Interviewer: One arginine on a helix of the target, a bacterial pentapeptide repeat-containing protein, meets both chains of this antibody Fv.

The target sequence: MNRQPQIFTSELYQLLRLGEIEEFNARIASGETINLQGANLRGSDLRGLDADNLDFTDAYFRQADLRGLDLRNCKLEGASIHNAHISGTYFPENISSAEIMMSLQYGTRMRCNK

The starting design: VH: QVQLVQSGAEVKKPGASVKVSCKAFGYTFTENLIHWVRQAPGQGLEWVGWIVILINKARYAQKFQGRVTMTRDTSISTAYMELSRLRSDDTAVYYCARSDDQHWFDLDSWGQGTMVTVSS VL: DIQMTQSPSSVSASVGDRVTIACQASQYPNSLVNWYQQRPGKAPQLLIYADDELQSGVPSRFSGSGSGTDFTLTINSLQPEDFATYYCQQHNKNLGTFGGGTKLEIK

A model of the two together, with the target as the first chain:
């Protein structure tokens, strides 16, 4: 079992939470990795995030700003987007519009189709 | 056990600067945040700003922008707040408080406070 | 900036009473609300986070709730140790803002 890919790095998470999105994107593009499973991103301004290949399984996006993001190539199983701002947001094709709307309105955890 | 110990009371003249220290014990200093909150005599709490220790980035309330600098020295687990161009309405108790990496505004441990008095 | 207006500014109550303290945001905040207790001469202490979650060691007589721009702290069966000033806090866009405080006095 390799613990390095599962090591939570507080620097990258802190950059994301602080809204230092350009620096976050640059460090991911340079090859750094992060595990964001279960991450608390409530109220975070994530606009401009390059979300490709990020794992947001079970993450909390309550009231987060997700406007204009392309989330099609990230994992969102079990994530919650209660009252998030999603104008112009692309969601993965394996999450139905009903799951998205339920999570947005009631805070349910989104389920992904196989 | 988490503990934050602040520097002692300061008396300053208008126009001077003050630097308050906050030494952390009982947790991993670099994996957490330090906030600064002040309270004028008989008044409520006022958030001054914060510093994200690991990445050395600070944010300040707009009221203090340009007059406050928050720094830290990780080798001695100490955070600092410096307030410049002091005036009489800066007289207050200044608190440091910590939050963890997951709950950035849950100020779960507070220092004892540092009284800063600005008088001519 | 979102301003937090707290009411009442002070309240007198007896042991055993139910007390409700209100906090209103000037616009819909993108953050949850925290509550702090400050006893006379002491630093504040976190009481409730994320609108309604009790901090460790906080008695169950304390509860919080929020809807839209309106947030409340309720103390059921007031105790003598609850004499303190209470503050709400929001943190929209990673900027903290406290309410003006409510001083709770025991009759």
């Amino acid at each position: 079992m390799n613990r390095q890919p599962q090591i939570f790095t507080s620097e990258l998470y802190q950059l994301l939470r602080l809204g230092e999105i350009e620096e976050f994107n640059a460090r991911i593009a340079s090859g750094e990795t992060i595990n964001l499973q279960g991450a608390n991103l409530r109220g975070s301004d994530l606009r401009g995030l390059d979300a490709d290949n990020l794992d947001f399984t079970d993450a909390y996006f309550r009231q987060a700003d997700l406007r204009g993001l392309d989330l099609r190539n990230c994992k969102l199983e079990g994530a919650s987007i209660h009252n998030a701002h999603i104008s112009g947001t692309y969601f993965p094709e394996n999450i139905s519009s009903a799951e998205i709307m339920m999570s947005l309105q009631y805070g349910t955890r989104m389920r992904c189709n196989k | 056990q988490v503990q934050l110990v602040q520097s002692g009371a300061e008396v300053k003249k208008p126009g001077a600067s003050v630097k308050v220290s906050c030494k952390a014990f009982g947790y991993t200093f670099t994996e957490n945040l330090i906030h600064w909150v002040r309270q004028a005599p008989g008044q409520g709490l006022e958030w001054v700003g914060w510093i994200v220790i690991l990445i050395n980035k600070a944010r300040y309330a707009q009221k203090f922008q340009g007059r406050v600098t928050m720094t830290r020295d990780t080798s001695i687990s100490t955070a600092y707040m410096e307030l410049s161009r002091l005036r009489s309405d800066d007289t207050a108790v200044y608190y440091c408080a910590r939050s963890d990496d997951q709950h950035w505004f849950d100020l779960d441990s507070w220092g004892q406070g540092t009284m800063v008095t600005v008088s001519s | 900036d979102i301003q937090m207006t707290q009411s009442p500014s002070s309240v007198s109550a007896s042991v055993g009473d139910r007390v409700t303290i209100a906090c209103q945001a000037s616009q819909y905040p993108n953050s949850l609300v925290n509550w702090y207790q400050q006893r006379p001469g002491k630093a504040p202490q976190l009481l409730i986070y994320a609108d309604d979650e009790l901090q460790s060691g906080v008695p169950s007589r304390f509860s919080g709730s929020g809807s839209g721009t309106d947030f409340t702290l309720t103390i059921n069966s007031l105790q003598p140790e609850d004499f303190a000033t209470y503050y709400c806090q929001q943190h929209n866009k990673n900027l903290g803002t406290f309410g003006g405080g409510t001083k709770l006095e025991i009759k």

How does the antibody sit around that arginine?

Designer: That is R17, numbering sequentially along each chain. Antibody residues carry VH or VL, and bare names belong to the target. VH CDR2 covers E11, Q14, L15 and L18 and forms salt bridges with E20 and E23. VH CDR3 meets Y13 and R17, while VL reaches R17, R62, Q63 and H85. All structures and outcomes here come from computation, not experiment.

Interviewer: Relative to the start, would VH F105H + VL D51S be expected to raise or lower binding?

Designer: Raise it, most likely, making this the running best. VH H105 grazes R17, where the phenylalanine had no stable contact. VL S51 gives up a salt bridge to R62, and VL Y28 loses its hydrogen bond to Q63, so the contacts don't explain the gain.

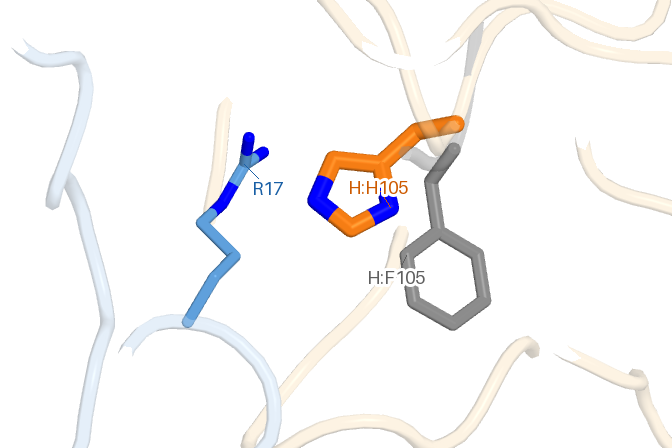
VH F105H beside R17, with the old side chain gray, the new one orange and target residues blue. In every panel, a dashed line is a polar contact in that particular model; the text goes by what most predictions agree on, which may be fewer bonds.

Interviewer: How's binding affected by VH Q102H + VL N94W?

Designer: Very negatively, in the prediction, so both are dropped. VH Q102 lightly contacts R17 and N40, and VL N94 brushes R17 and L18. The mutant cannot be placed reliably; perhaps the rings don't fit around R17.

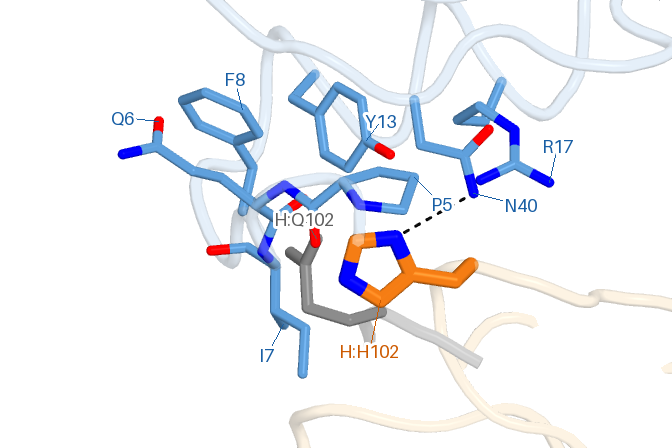
VH Q102H with target residues Y13, R17 and N40.

Interviewer: Is this binder improved by VH L54I + VL N94Q?

Designer: It appears not; predicted binding worsens sharply, and the running best stands. VH L54 rests against E11 and Q14, with VL N94 near R17. Moving a branch point or lengthening an amide may spoil the fit, but there is no dependable structure to check.

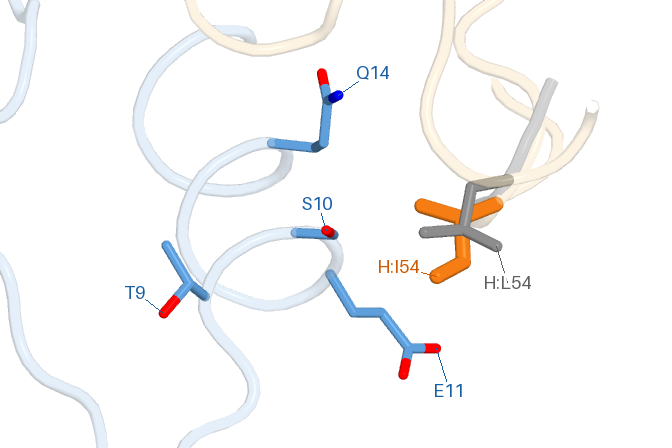
VH L54I with target residues S10, E11 and Q14.

Interviewer: Does VH Q102N + VH W104Y improve binding, or is it a liability?

Designer: It's a serious predicted liability, and is discarded. VH W104 lies across Q14, R17 and L18, while VH Q102 skims R17 and N40. Smaller side chains may fall short of these partners, though the new arrangement is uncertain.

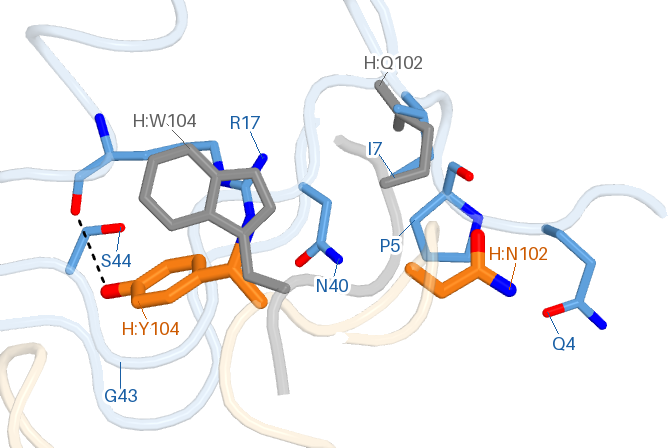
VH Q102N + VH W104Y with target residues R17, N40 and G43.

Interviewer: Would the VH I55L + VH L107I + VL K93R variant bind less well than the running best?

Designer: No, about as well by prediction, so it isn't adopted. VH L55 keeps the contacts with E11, Q14 and L15, VH I107 stays off the target, and VL R93 approaches the like-charged R47. The antibody shifts, gaining contacts with N40 and Q63 while losing others with Q14 and L15, which may balance out.

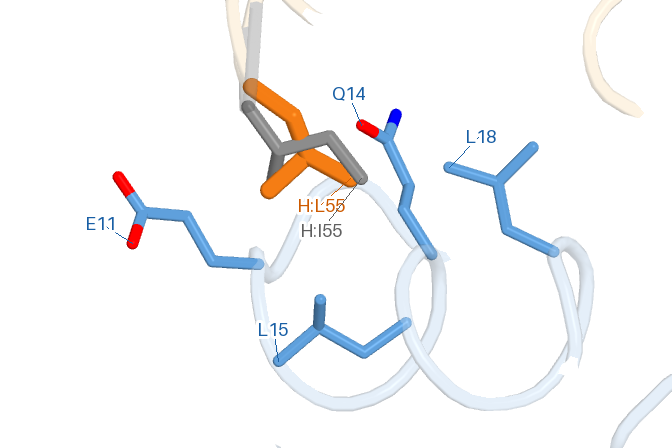
VH I55L with target residues E11, Q14, L15 and L18.

Interviewer: What happens to binding in the VH I55T + VH R59K variant?

Designer: It likely goes far down, so neither stays. VH I55 covers E11, Q14 and L15, while VH R59 pairs with E20 and hydrogen-bonds to the L18 backbone. No reliable complex emerges. Threonine offers less nonpolar surface and lysine fewer hydrogen-bonding options, and either could matter.

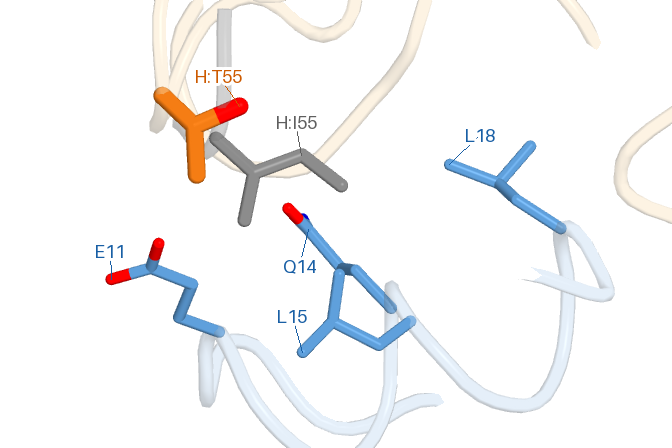
VH I55T with target residues E11, Q14, L15 and L18.

Interviewer: Would VH I55L + VH D106E + VH L107I be expected to raise or lower binding?

Designer: Raise it, most likely, and all three carry forward. VH L55 keeps the same partners, and VH I107 has none. VH E106 forms a salt bridge with R42 that the shorter aspartate lacked. That extra reach is a plausible cause, since the other two mutations brought no gain alongside VL K93R, but it isn't tested alone.

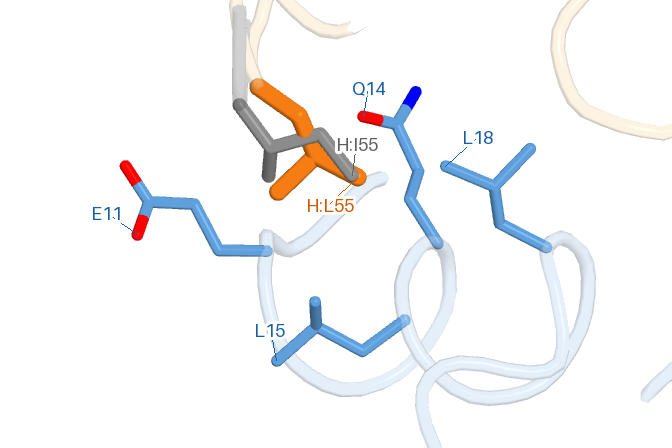
VH I55L beside target residues E11, Q14 and L15.

Interviewer: How's binding affected by VH L54F + VH Q102R?

Designer: Negatively, by a large computed margin, so the running best holds. VH L54 sits against S10, E11 and Q14, and VH Q102 now hydrogen-bonds with Y13 and N40. The bulkier replacements may crowd these spots, although their placement is unresolved.

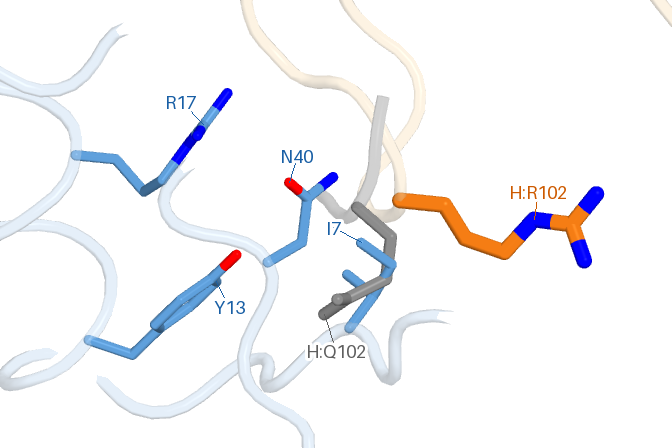
VH Q102R with target residues I7, Y13, R17 and N40.

Interviewer: Is the binder improved by VH K57V + VH W104E + VH E106W?

Designer: It appears not; modelled binding worsens, and the set is dropped. VH E104 gains salt bridges with R17 and R42, but the tryptophan's packing against Q14 and L18 goes. VH V57 loses the bridge to E23, and VH W106 the one to R42. The new charge pairs apparently don't cover the losses.

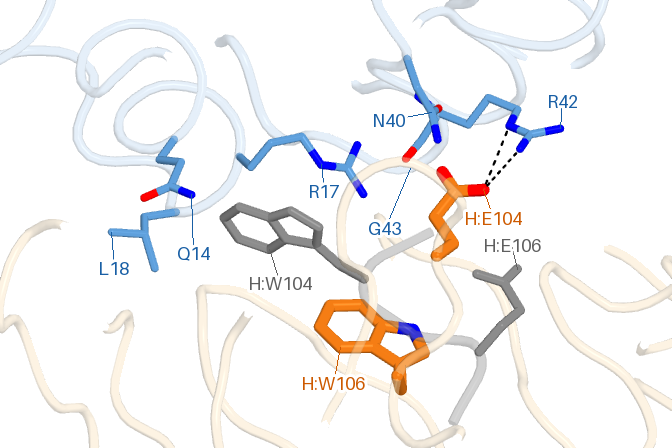
VH W104E + VH E106W with target residues Q14, R17, L18 and R42.

Interviewer: Does VH E31L + VL A50S improve binding, or is it a liability?

Designer: Neither; it's predicted to be neutral, and isn't kept. Glutamate and leucine at VH 31 both lean on T9, and VL S50 loses only glancing contacts with R42 and R62. These positions seem fairly tolerant.

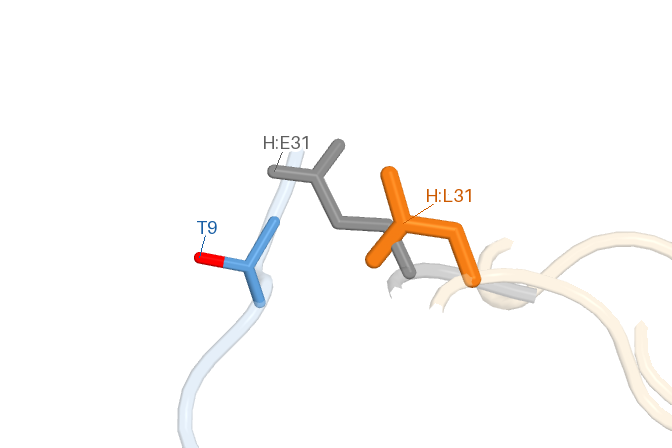
VH E31L beside target residue T9.

Interviewer: Would the VH L55F + VL N30Y variant bind less well than the running best?

Designer: Yes, far less well in the prediction, so it is set aside. VH F55 keeps Q14 but loses E11 and L15, and VL Y30 trades a hydrogen bond with H85 for one with R67. The bridge from VH K57 to E23 also breaks, suggesting that one or both rings displace VH CDR2.

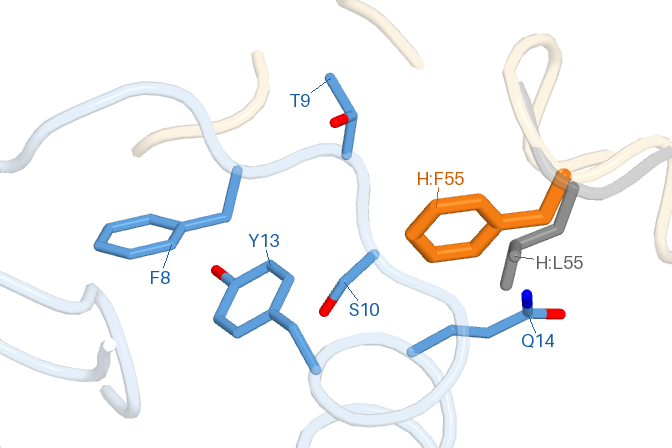
VH L55F with target residues S10, Y13 and Q14, the old binder overlaid on the new pose.

Interviewer: What happens to binding with VH V52S + VH R59I + VL A50Q?

Designer: It likely goes down, leaving the running best in place. VH S52 swaps packing against Q14 and L18 for a hydrogen bond to Q14, and VL Q50 stays marginal. VH I59 can form neither the E20 salt bridge nor the bond to the L18 backbone, a plausible cost.

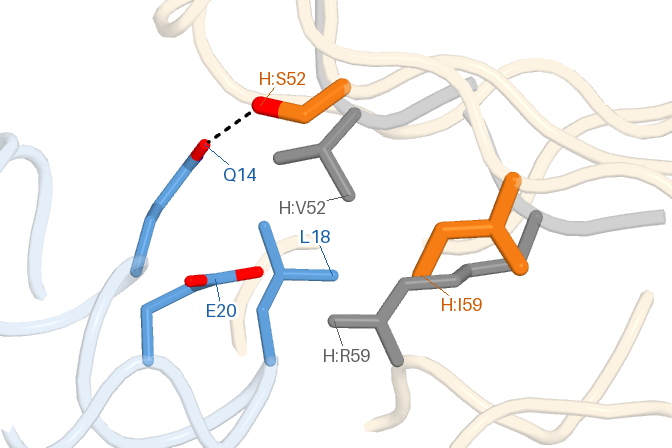
VH V52S + VH R59I with target residues Q14, L18 and E20.

Interviewer: Would VH V52A + VH D101I + VL S31M be expected to raise or lower binding?

Designer: Raise it, most likely, and this becomes the running best. VH I101 settles against Q14, R17 and L18, where aspartate made only faint contacts. VH A52 retains just a light touch on L18, and VL M31 lies against Q63 in place of a backbone hydrogen bond. VH T30 also gains a bond with Q14, and VH L33 reaches L18 as VH K57 and VH R59 stop packing there. The helix face may suit a nonpolar side chain, with alanine making room, but the effects aren't separated.

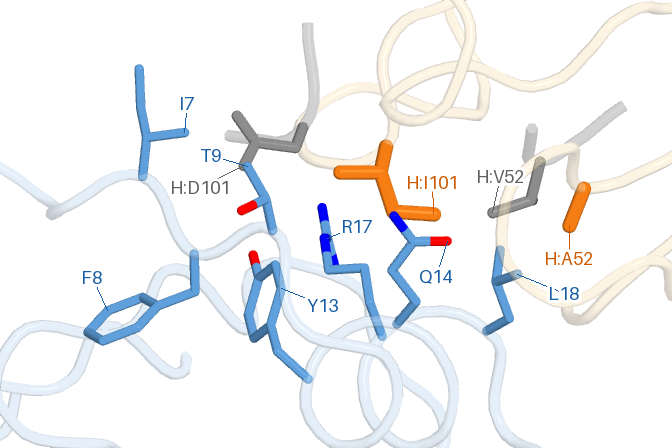
VH V52A + VH D101I with target residues Y13, Q14, R17 and L18.

Interviewer: How's binding affected by VH S99T + VL K93R?

Designer: Positively, as modelled, and both are kept. Neither residue at VH 99 holds a target contact. Unlike the lysine, VL R93 forms a salt bridge with D45 and hydrogen-bonds to the G19 and R47 backbones, despite R47's charge. VH K57 gains a bridge to E20, while VH W104 leaves R17 and L18. VL K93R made no such bonds in the earlier neutral design, so its value may depend on the surrounding mutations.

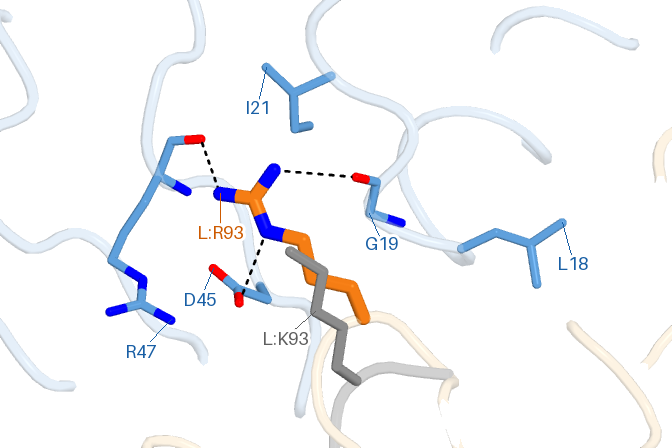
VL K93R with target residues G19, D45 and R47.

Interviewer: Is the binder improved by VL N30D + VL L32I?

Designer: It appears not; predicted binding hardly changes, so neither is retained. VL D30 loses contact with D65, perhaps through charge repulsion, and VL I32 meets G43 instead of Q63.

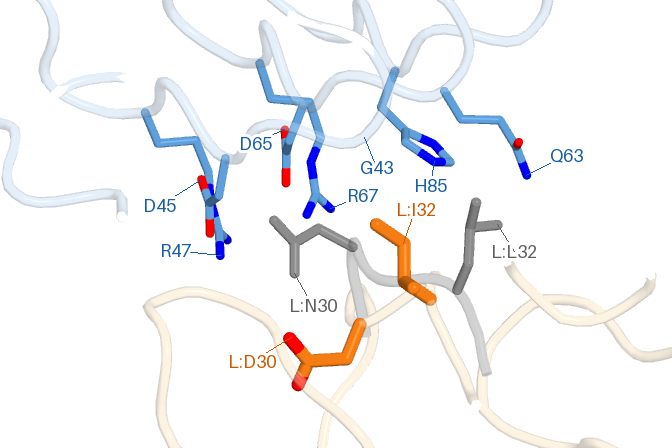
VL N30D + VL L32I with target residues G43, Q63 and D65.

Interviewer: Which design is best overall?

Designer: The one combining V52A + I55L + S99T + D101I + F105H + D106E + L107I in VH with S31M + D51S + K93R in VL. It is predicted to bind far better than the start, with a confidently modelled interface.

Its sequence: VH: QVQLVQSGAEVKKPGASVKVSCKAFGYTFTENLIHWVRQAPGQGLEWVGWIAILLNKARYAQKFQGRVTMTRDTSISTAYMELSRLRSDDTAVYYCARTDIQHWHEIDSWGQGTMVTVSS VL: DIQMTQSPSSVSASVGDRVTIACQASQYPNMLVNWYQQRPGKAPQLLIYASDELQSGVPSRFSGSGSGTDFTLTINSLQPEDFATYYCQQHNRNLGTFGGGTKLEIK

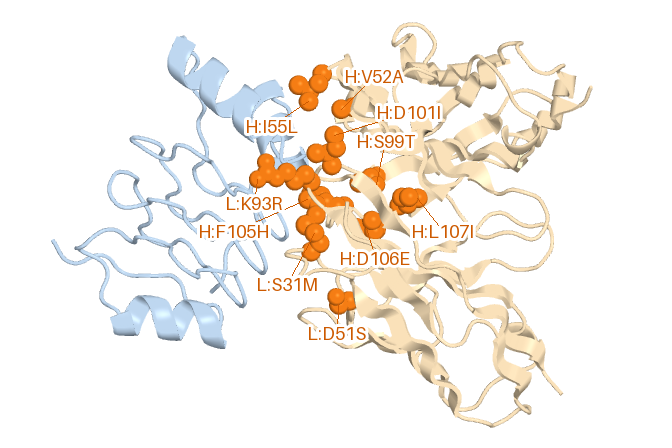
The final complex, with the target pale blue, the binder pale orange and side chains that differ from the start as orange spheres.

Interviewer: What does this target want from a binder?

Designer: The predictions favor aliphatic side chains along the helix from E11 to L18: leucines at VH 33, 54 and 55, and isoleucine at VH 101. They favor positive charges facing the acidic residues, with VH K57 and VH R59 at the E20 and E23 patch and VL R93 at D45. In VH CDR3, glutamine at 102 fits by Y13 and N40, histidine at 105 bonds with R17, and tryptophan at 104 ends up across R42, G43, R62 and Q63. Glutamate at VH 106 accompanies a gain, though its R42 bridge is absent from the final model.

The warnings all come from combined mutations, so they are tentative. The predictions disfavor aromatic rings at VH 54 and 55, removing the positive charges in VH CDR2, and replacing VH Q102, VH W104 or VL N94, even with similar side chains.